Client: The target is a DUF2690 domain-containing protein from Streptomyces: MHLRNTVVTALATAAGITLGLLPATVTTAVAAPSPTANACTPGDARVVRSSDMAGPLVELLYSPSCRTAWGRVKQASSGDRVEVKNRLGARKTATVAGGSTTAKTGSVNDRNTQAWACVTTRSDNVACTDAY

The starting design is a 69-residue minibinder: QAERDRERARKAFKRYVEEQKKDPNYRLTEEEGVELFRALRKQLGLPSKITDEEIRRYVRQYLKYLSYQ

Predicted structure:
């Protein structure tokens, strides 16, 4: 993150020895917003890994701004399940609904860790993406 | 009906491996997994319509899945 610290000195500098008064107002400019405040847009997600080895296409999507990952399955059948996990034990799942061929999971954290997605078909076939 | 036979074989394989993994020293290579799947298919009396390529693909993917658990 590039931080433009143009020091905003509220220079209440009279020519006095009031320098004992810190330009304390300067120190209040430190509130860098958390990345989780309003900077995180899940719509920036992109497919970073995929696999079709179980038949359906399972995808791992990653949002760089949120540092989160989720799983999606396409070309699937009702009852197929998709999951996303990370190395810290977080896990989200979804099941393909009747009449649908797709599903997507909720997100797991992927900051300073890795995540992957797996599909398990109704007939117990299975495939996972590589980690990202 | 062939997909139901694949399902039965996969479930038997998973159940067997999960039981064996209670021993922390149990290890299963891809080749051993393929042989185990074939043995379980024969034990269940299932048709040989499940090809060797399908068996190896499933075993490889299941072992990858286990490595992530």
């Amino acid at each position: 993150m590039h931080l433009r610290n143009t020091v905003v000195t509220a220079l209440a500098t009279a020519a006095g020895i009031t320098l004992g008064l810190l330009p304390a107002t300067v120190t209040t400019a430190v509130a860098a917003p958390s990345p989780t405040a309003n900077a995180c847009t899940p719509g920036d997600a992109r497919v970073v890994r995929s696999s079709d080895m179980a038949g359906p296409l399972v995808e791992l999507l990653y949002s760089p701004s949120c540092r989160t990952a989720w799983g999606r399955v396409k070309q699937a059948s009702s009852g197929d399940r998709v999951e996303v996990k990370n190395r810290l034990g977080a896990r989200k799942t979804a099941t393909v609904a009747g009449g649908s061929t797709t599903a997507k999971t909720g997100s797991v954290n992927d900051r300073n860790t890795q995540a992957w997605a797996c599909v398990t078909t109704r007939s117990d076939n299975v495939a996972c993406t590589d980690a990202y | 009906q062939a997909e139901r036979d694949r399902e039965r074989a996969r479930k038997a394989f998973k159940r067997y491996v999960e039981e064996q993994k209670k021993d922390p020293n149990y290890r299963l290579t891809e080749e051993e997994g393929v042989e185990l799947f074939r043995a379980l298919r024969k034990q269940l009396g299932l048709p040989s319509k499940i090809t060797d390529e399908e068996i190896r693909r499933y075993v490889r993917q299941y072992l990858k899945y286990l490595s992530y658990q």

Where do they meet?

Consultant: On a patch of target strands and loops. Binder helix 1 faces a polar stretch, the target's Ser123, Asp124 and Asn125. Helix 3 covers a more hydrophobic surface formed by target Met53, Trp116, Cys118, Val126, Ala127 and Cys128, and reaches the loop from Thr129 to Ala131. All structures and outcomes here are computed, with nothing measured in a lab.

Client: What does the binder variant R10Y/Y58F do?

Consultant: It is computed to be strongly unfavorable. In helix 1, Arg10 hydrogen-bonds to target Ser123 and lies against Asp124 and Asn125, while Tyr58 in helix 3 also touches Asn125. The variant cannot be placed reliably on the target, and this pair alone doesn't show which mutation is responsible.

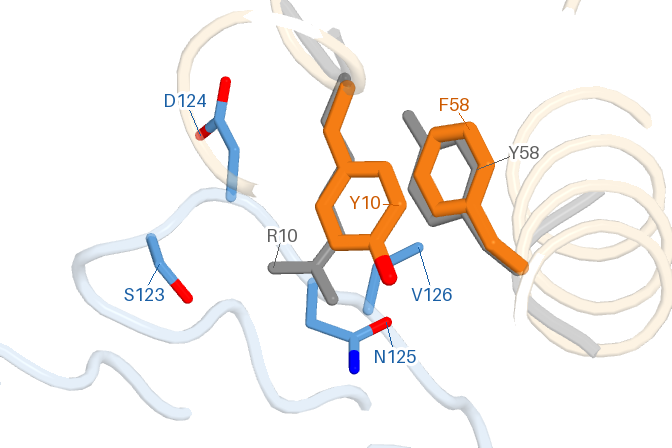
R10Y/Y58F overlaid on the earlier pose, with old side chains gray, new ones orange, and target Ser123 to Val126 blue. Throughout, dashed lines are the polar contacts of just the one model drawn; some don't hold up in repeat predictions, and the text doesn't count them.

Client: And Y58F alone?

Consultant: That is expected to help, and it becomes the best design so far. The ring still meets target Asn125 without its hydroxyl. Binder Lys14 gains contact with target Asp124 and a hydrogen bond to its backbone, which may outweigh binder Glu7 now sitting near that same acid. This also points to R10Y as the likely problem in the previous pair.

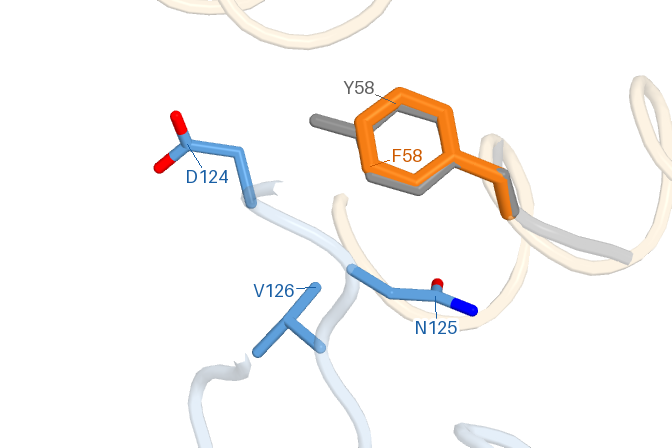
Y58F beside target Asp124, Asn125 and Val126, with the old binder overlaid on the new pose.

Client: Keeping Phe58, what about R41W?

Consultant: It is expected to hurt badly. Neither arginine nor tryptophan at this helix 2 position has a lasting target contact, yet the binder shifts. Its Lys11 loses a salt bridge to target Asp124, its Arg57 leaves Met53, and its Glu3 no longer rests against Ser123. The effect appears indirect, and the contacts don't reveal its cause.

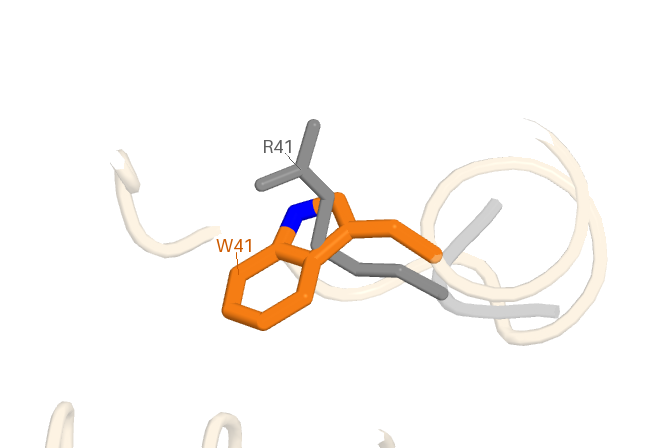
R41W, with no target residue near enough to draw.

Client: How does A12S/Y65F fare?

Consultant: The pair is computed to be very unfavorable, with no dependable binding pose. Ala12 in helix 1 doesn't engage the target, whereas Tyr65 in helix 3 covers target Cys118, Val126 and Cys128. The tyrosine hydroxyl may matter, or serine may destabilize the helix.

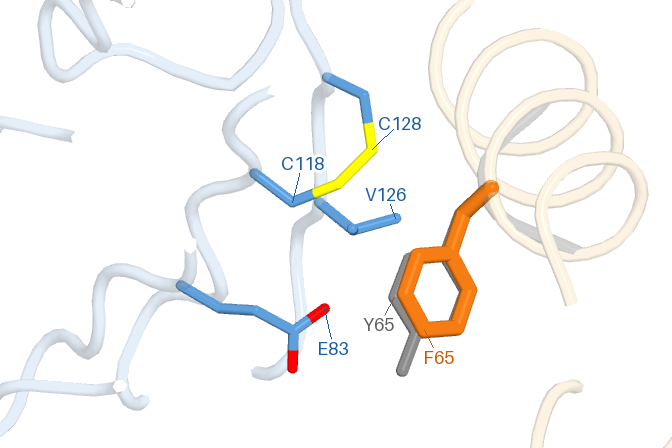
Y65F superimposed on the earlier pose, near target Glu83, Cys118, Val126 and Cys128.

Client: What happens with Q20K/F37Y/Q61E?

Consultant: This variant is computed to be favorable, and all three mutations carry forward. Positions 20 and 37, in helices 1 and 2, stay off the interface. In helix 3, Glu61 keeps the glutamine's contacts with target Met53 and Ala127 but drops Val126. Packing also recedes between binder Glu3 and target Ser123, and between binder Phe58 and target Asn125. These contacts don't explain the gain, and no single mutation can be credited.

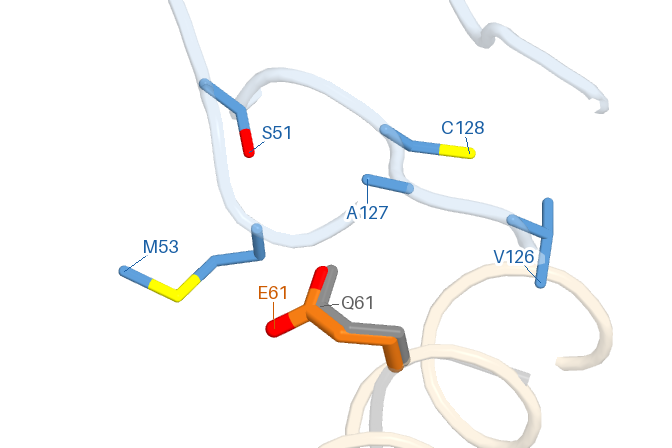
Q61E with target Ser51, Met53, Val126, Ala127 and Cys128.

Client: On that design, what does R10L/K11A/K14D do?

Consultant: It is expected to hurt severely, and the binder has no clear placement. All three original helix 1 residues touch target Asp124, with Lys14 forming a salt bridge, and Arg10 also hydrogen-bonds to target Ser123. Removing these positive charges and adding a negative one plausibly turns attraction to Asp124 into repulsion.

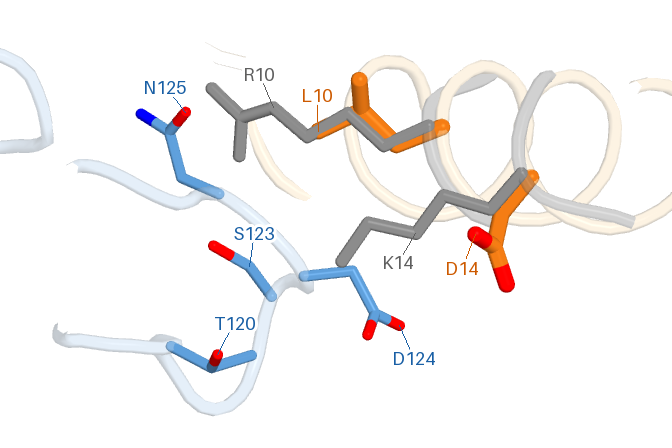
R10L and K14D overlaid on the earlier pose, by target Thr120, Ser123, Asp124 and Asn125.

Client: And K14R/Y68F?

Consultant: That is computed to be highly unfavorable. Arg14 keeps the salt bridge to target Asp124, but loses the hydrogen bond to its backbone and approaches the target's positive Arg81. In helix 3, Phe68 still lies against target Trp116 and Cys128, and its backbone bonds to Lys85. However, the tyrosine's hydrogen bonds to the target backbone at Thr129 and Ala131 disappear, presumably with the hydroxyl. Either mutation could be costly.

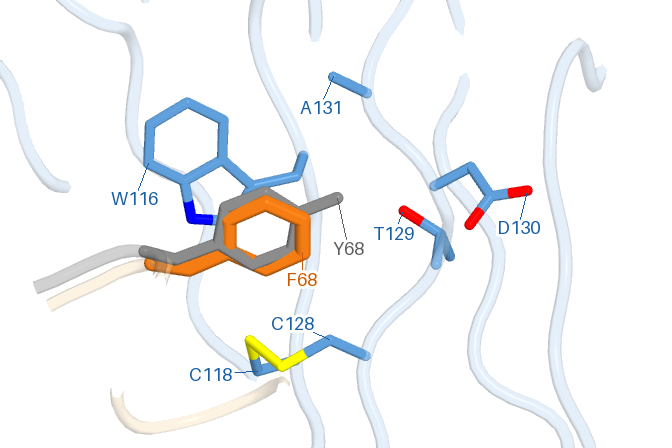
Y68F among target Trp116, Cys128, Thr129 and Ala131.

Client: What about E3T/K11Y?

Consultant: Together they are expected to hurt a great deal. In helix 1, the shorter Thr3 loses the hydrogen bond from Glu3 to target Ser123, and Tyr11 only grazes target Asp124, where lysine sat closely. Binder Lys14 also loses its bond to the Asp124 backbone, suggesting a generally looser fit along this helix.

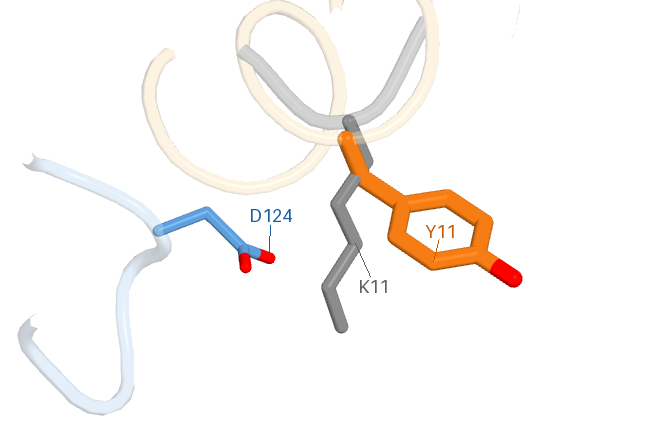
K11Y next to target Asp124.

Client: How does E3F/R57L/Y68A compare?

Consultant: It is computed to be very unfavorable, leaving no trustworthy pose. It changes separate attachment points at once: binder Glu3 at target Ser123, binder Arg57 at target Met53, and binder Tyr68 at target Trp116 and Cys128. Alanine can supply neither tyrosine's broad ring nor its hydroxyl, though its share of the loss is unknown.

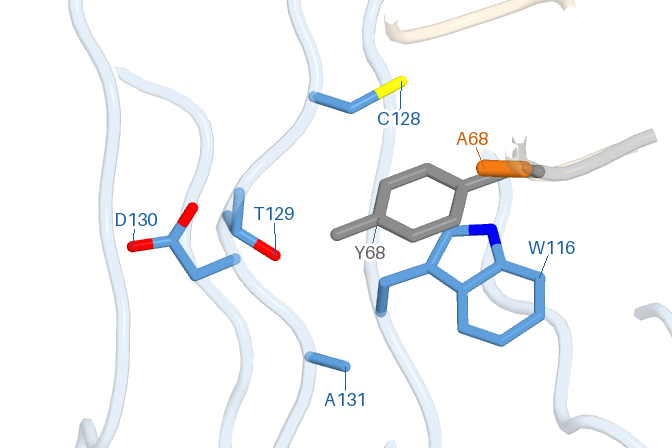
Y68A superimposed on the earlier pose, with target Trp116 and Cys128 to Ala131.

Client: What is the prediction for E7T/R10N/R57Y?

Consultant: It is expected to hurt greatly, and where the binder sits becomes uncertain. Beforehand, binder Glu7 and Arg10 both meet target Ser123, while Arg57 in helix 3 leans on target Met53. Threonine and asparagine are polar but may lack the reach, and a rigid tyrosine may fit Met53 less well than flexible arginine.

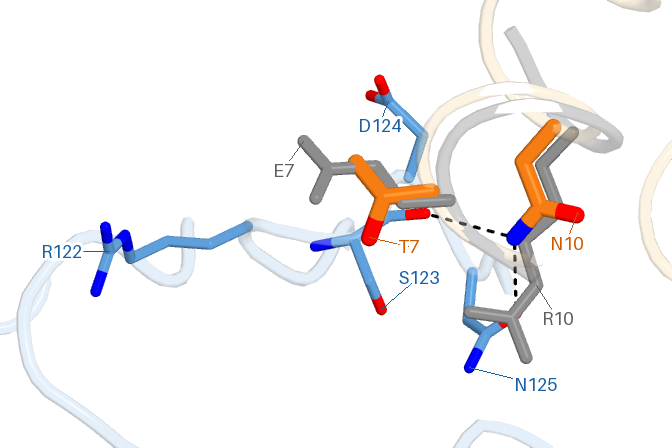
R10N and E7T near target Arg122, Ser123, Asp124 and Asn125.

Client: And E3D/E7D?

Consultant: This pair is computed to be strongly unfavorable, and no convincing complex emerges. Binder Glu3 hydrogen-bonds to target Ser123, and binder Glu7 rests against it. Aspartate preserves their charge, so the likelier causes are its shorter reach or its weaker tendency to form a helix.

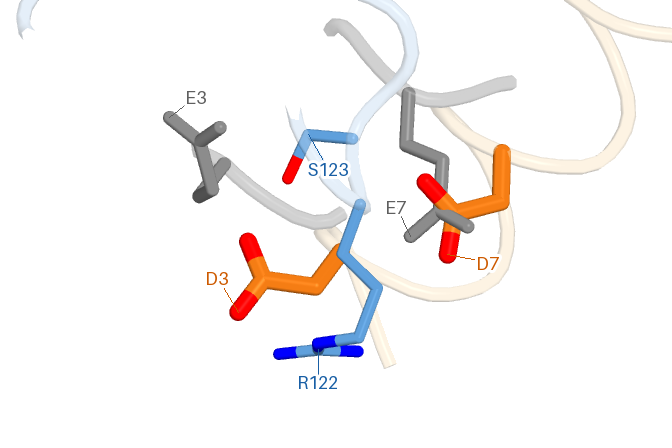
E7D and E3D beside target Arg122 and Ser123.

Client: What does Y65L/Y68L do?

Consultant: It is expected to hurt badly, with the binder finding no reliable position. The two tyrosines span target Trp116, Cys118, Val126 and Cys128, and Tyr68 bonds to the adjoining target loop. Hydrophobic character alone seems insufficient, since leucine offers that without the flat ring or hydroxyl.

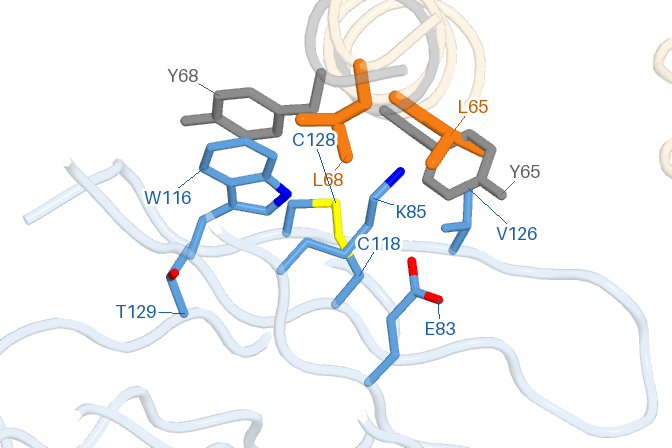
Y68L and Y65L overlaid on the earlier pose, by target Trp116, Cys118, Val126 and Cys128.

Client: How about E7T/R10I/K14R?

Consultant: The variant is computed to be unfavorable, though less drastically. Thr7 still touches target Ser123, and Ile10 still meets target Asp124 and Asn125. But isoleucine cannot make arginine's hydrogen bonds to Ser123, and Arg14 bonds to the Asp124 backbone without the salt bridge. Hydrogen bonds from binder Glu3 to target Ser123 and binder Gln69 to target Lys85 also go. Retained packing apparently cannot cover these polar losses.

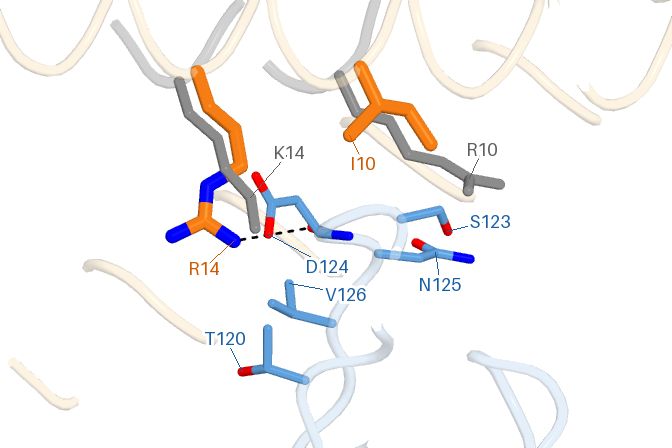
R10I and K14R with target Thr120 and Ser123 to Val126.

Client: What about R27T?

Consultant: It is computed to be about neutral and isn't kept. This binder loop position makes no persistent target contact with either side chain. Binder Gln69 loses its hydrogen bond to target Lys85 here too, which suggests that bond matters little.

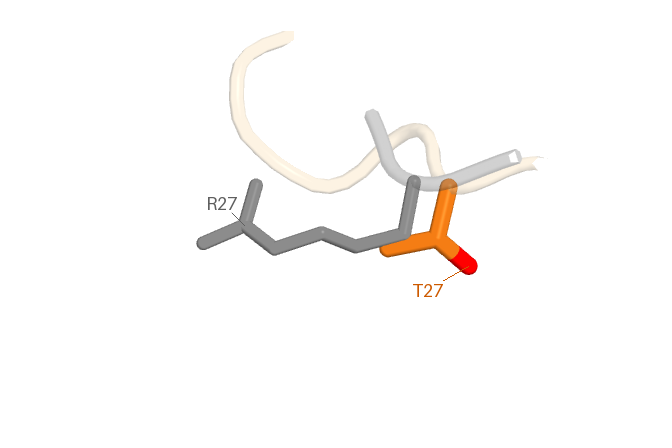
R27T, with no target residue within drawing range.

Client: And R57L/E61Y?

Consultant: These are expected to hurt severely, leaving the pose unresolved. Both original helix 3 residues lie against target Met53, and Glu61 also reaches target Ala127. Their flexible chains may cover this surface while keeping their charged tips in water, an arrangement that branched leucine or bulky tyrosine might spoil.

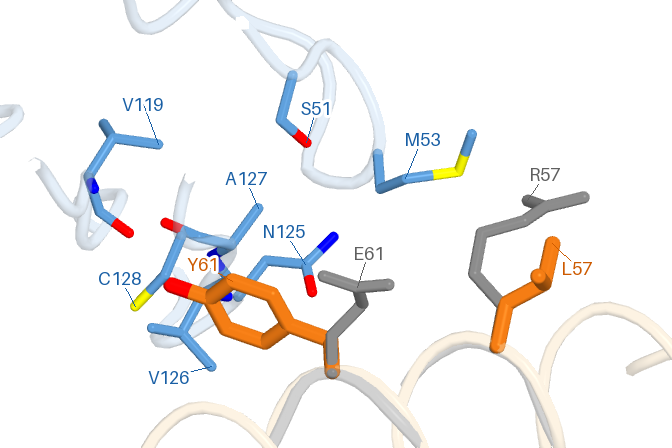
E61Y and R57L superimposed on the earlier pose, near target Ser51, Met53, Val126 and Ala127.

Client: How does F58V/E61T/Y68V fare?

Consultant: It is computed to be highly unfavorable, with no credible placement. Binder Phe58 only brushes target Asp124 and Asn125 at this stage, but Glu61 meets target Met53 and Ala127, and Tyr68 supplies both packing and hydrogen bonds. All the replacements are smaller and beta-branched, so they could both lose reach and weaken helix 3.

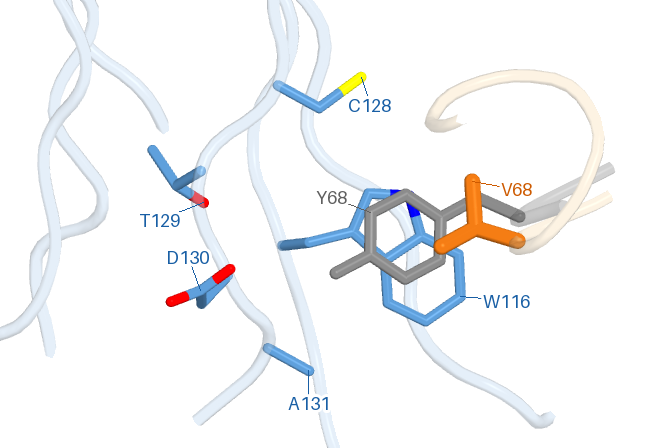
Y68V overlaid on the earlier pose, with target Trp116 and Cys128 to Ala131.

Client: What does R15K do?

Consultant: It is expected to make little difference, so the best design so far stands. The mutation preserves the positive charge at a helix 1 position where neither residue holds a contact with the target.

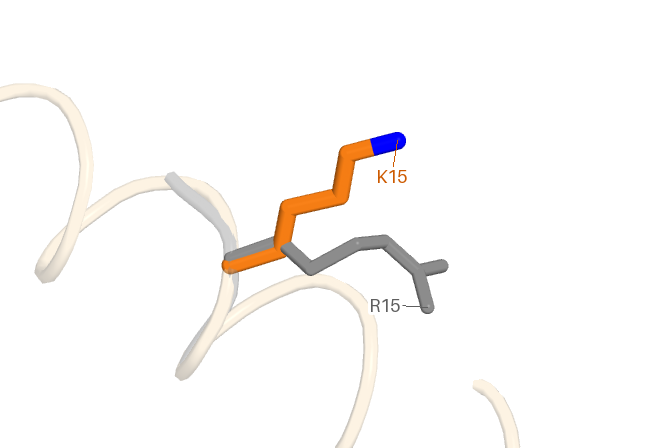
R15K, with no target residue close enough to show.

Client: And E18A/R41W?

Consultant: This pair is expected to help, and both mutations are kept. Neither position 18 in helix 1 nor 41 in helix 2 engages the target, before or after. Yet binder Glu3 settles back against target Ser123, and binder Phe58 against target Asn125, perhaps through a subtle adjustment of the helices. R41W alone is computed to be very unfavorable in the earlier design, so its effect may depend on Ala18, on Q20K/F37Y/Q61E, or on both.

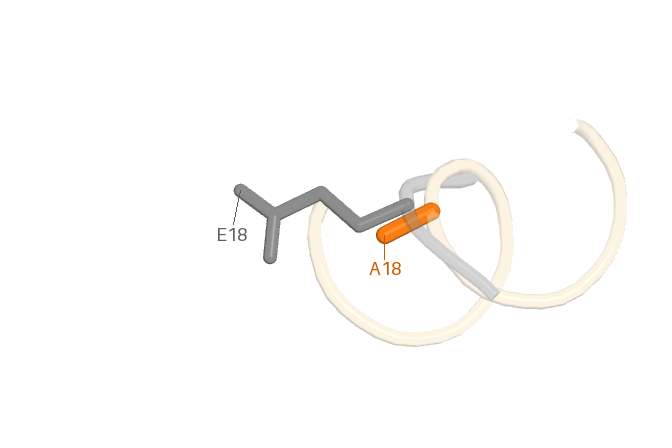
E18A, with no target residue near enough to appear.

Client: Which design is best overall?

Consultant: The one carrying E18A/Q20K/F37Y/R41W/Y58F/Q61E: QAERDRERARKAFKRYVAEKKKDPNYRLTEEEGVELYRALWKQLGLPSKITDEEIRRFVREYLKYLSYQ

It is computed to be far more favorable than the start, and its interface is predicted with confidence.

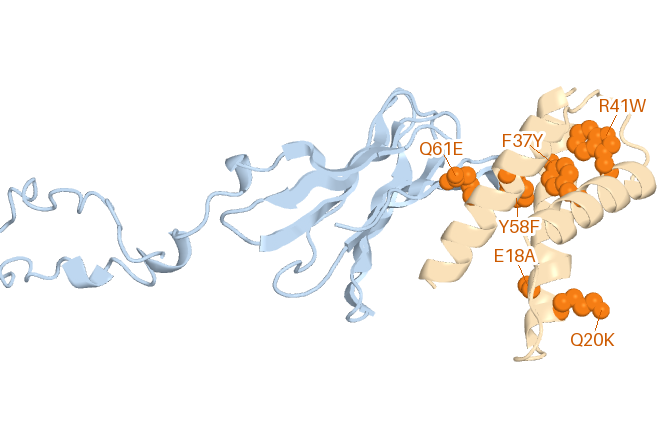
The whole final complex, with the target pale blue, the binder pale orange, and side chains that differ from the start as orange spheres.

Client: So what does this target want from a binder?

Consultant: The predictions favor long, charged side chains on helix 1. Binder Glu3, Glu7 and Arg10 gather around target Ser123, while binder Lys11 and Lys14 form salt bridges with target Asp124.

On helix 3, they favor flexible Arg57 and Glu61 over target Met53, together with an aromatic face. Binder Phe58 meets target Asn125, apparently better without a hydroxyl. Binder Tyr65 covers target Cys118, Val126 and Cys128, and binder Tyr68 lies against target Trp116 while bonding to the backbone of Thr129 and Ala131. Binder Tyr62 touches target Val126, and binder Lys64 bonds to target Cys128 and Asp130, though no variant probes either position.

The predictions argue against shortening the helix 1 contact residues, removing positive charge near target Asp124, or replacing binder Tyr65 and Tyr68, even with phenylalanine. These warnings rest on combined mutations, so individual blame is uncertain. Positions away from the interface also appear to matter, and a mutation there is best judged in the design that will carry it.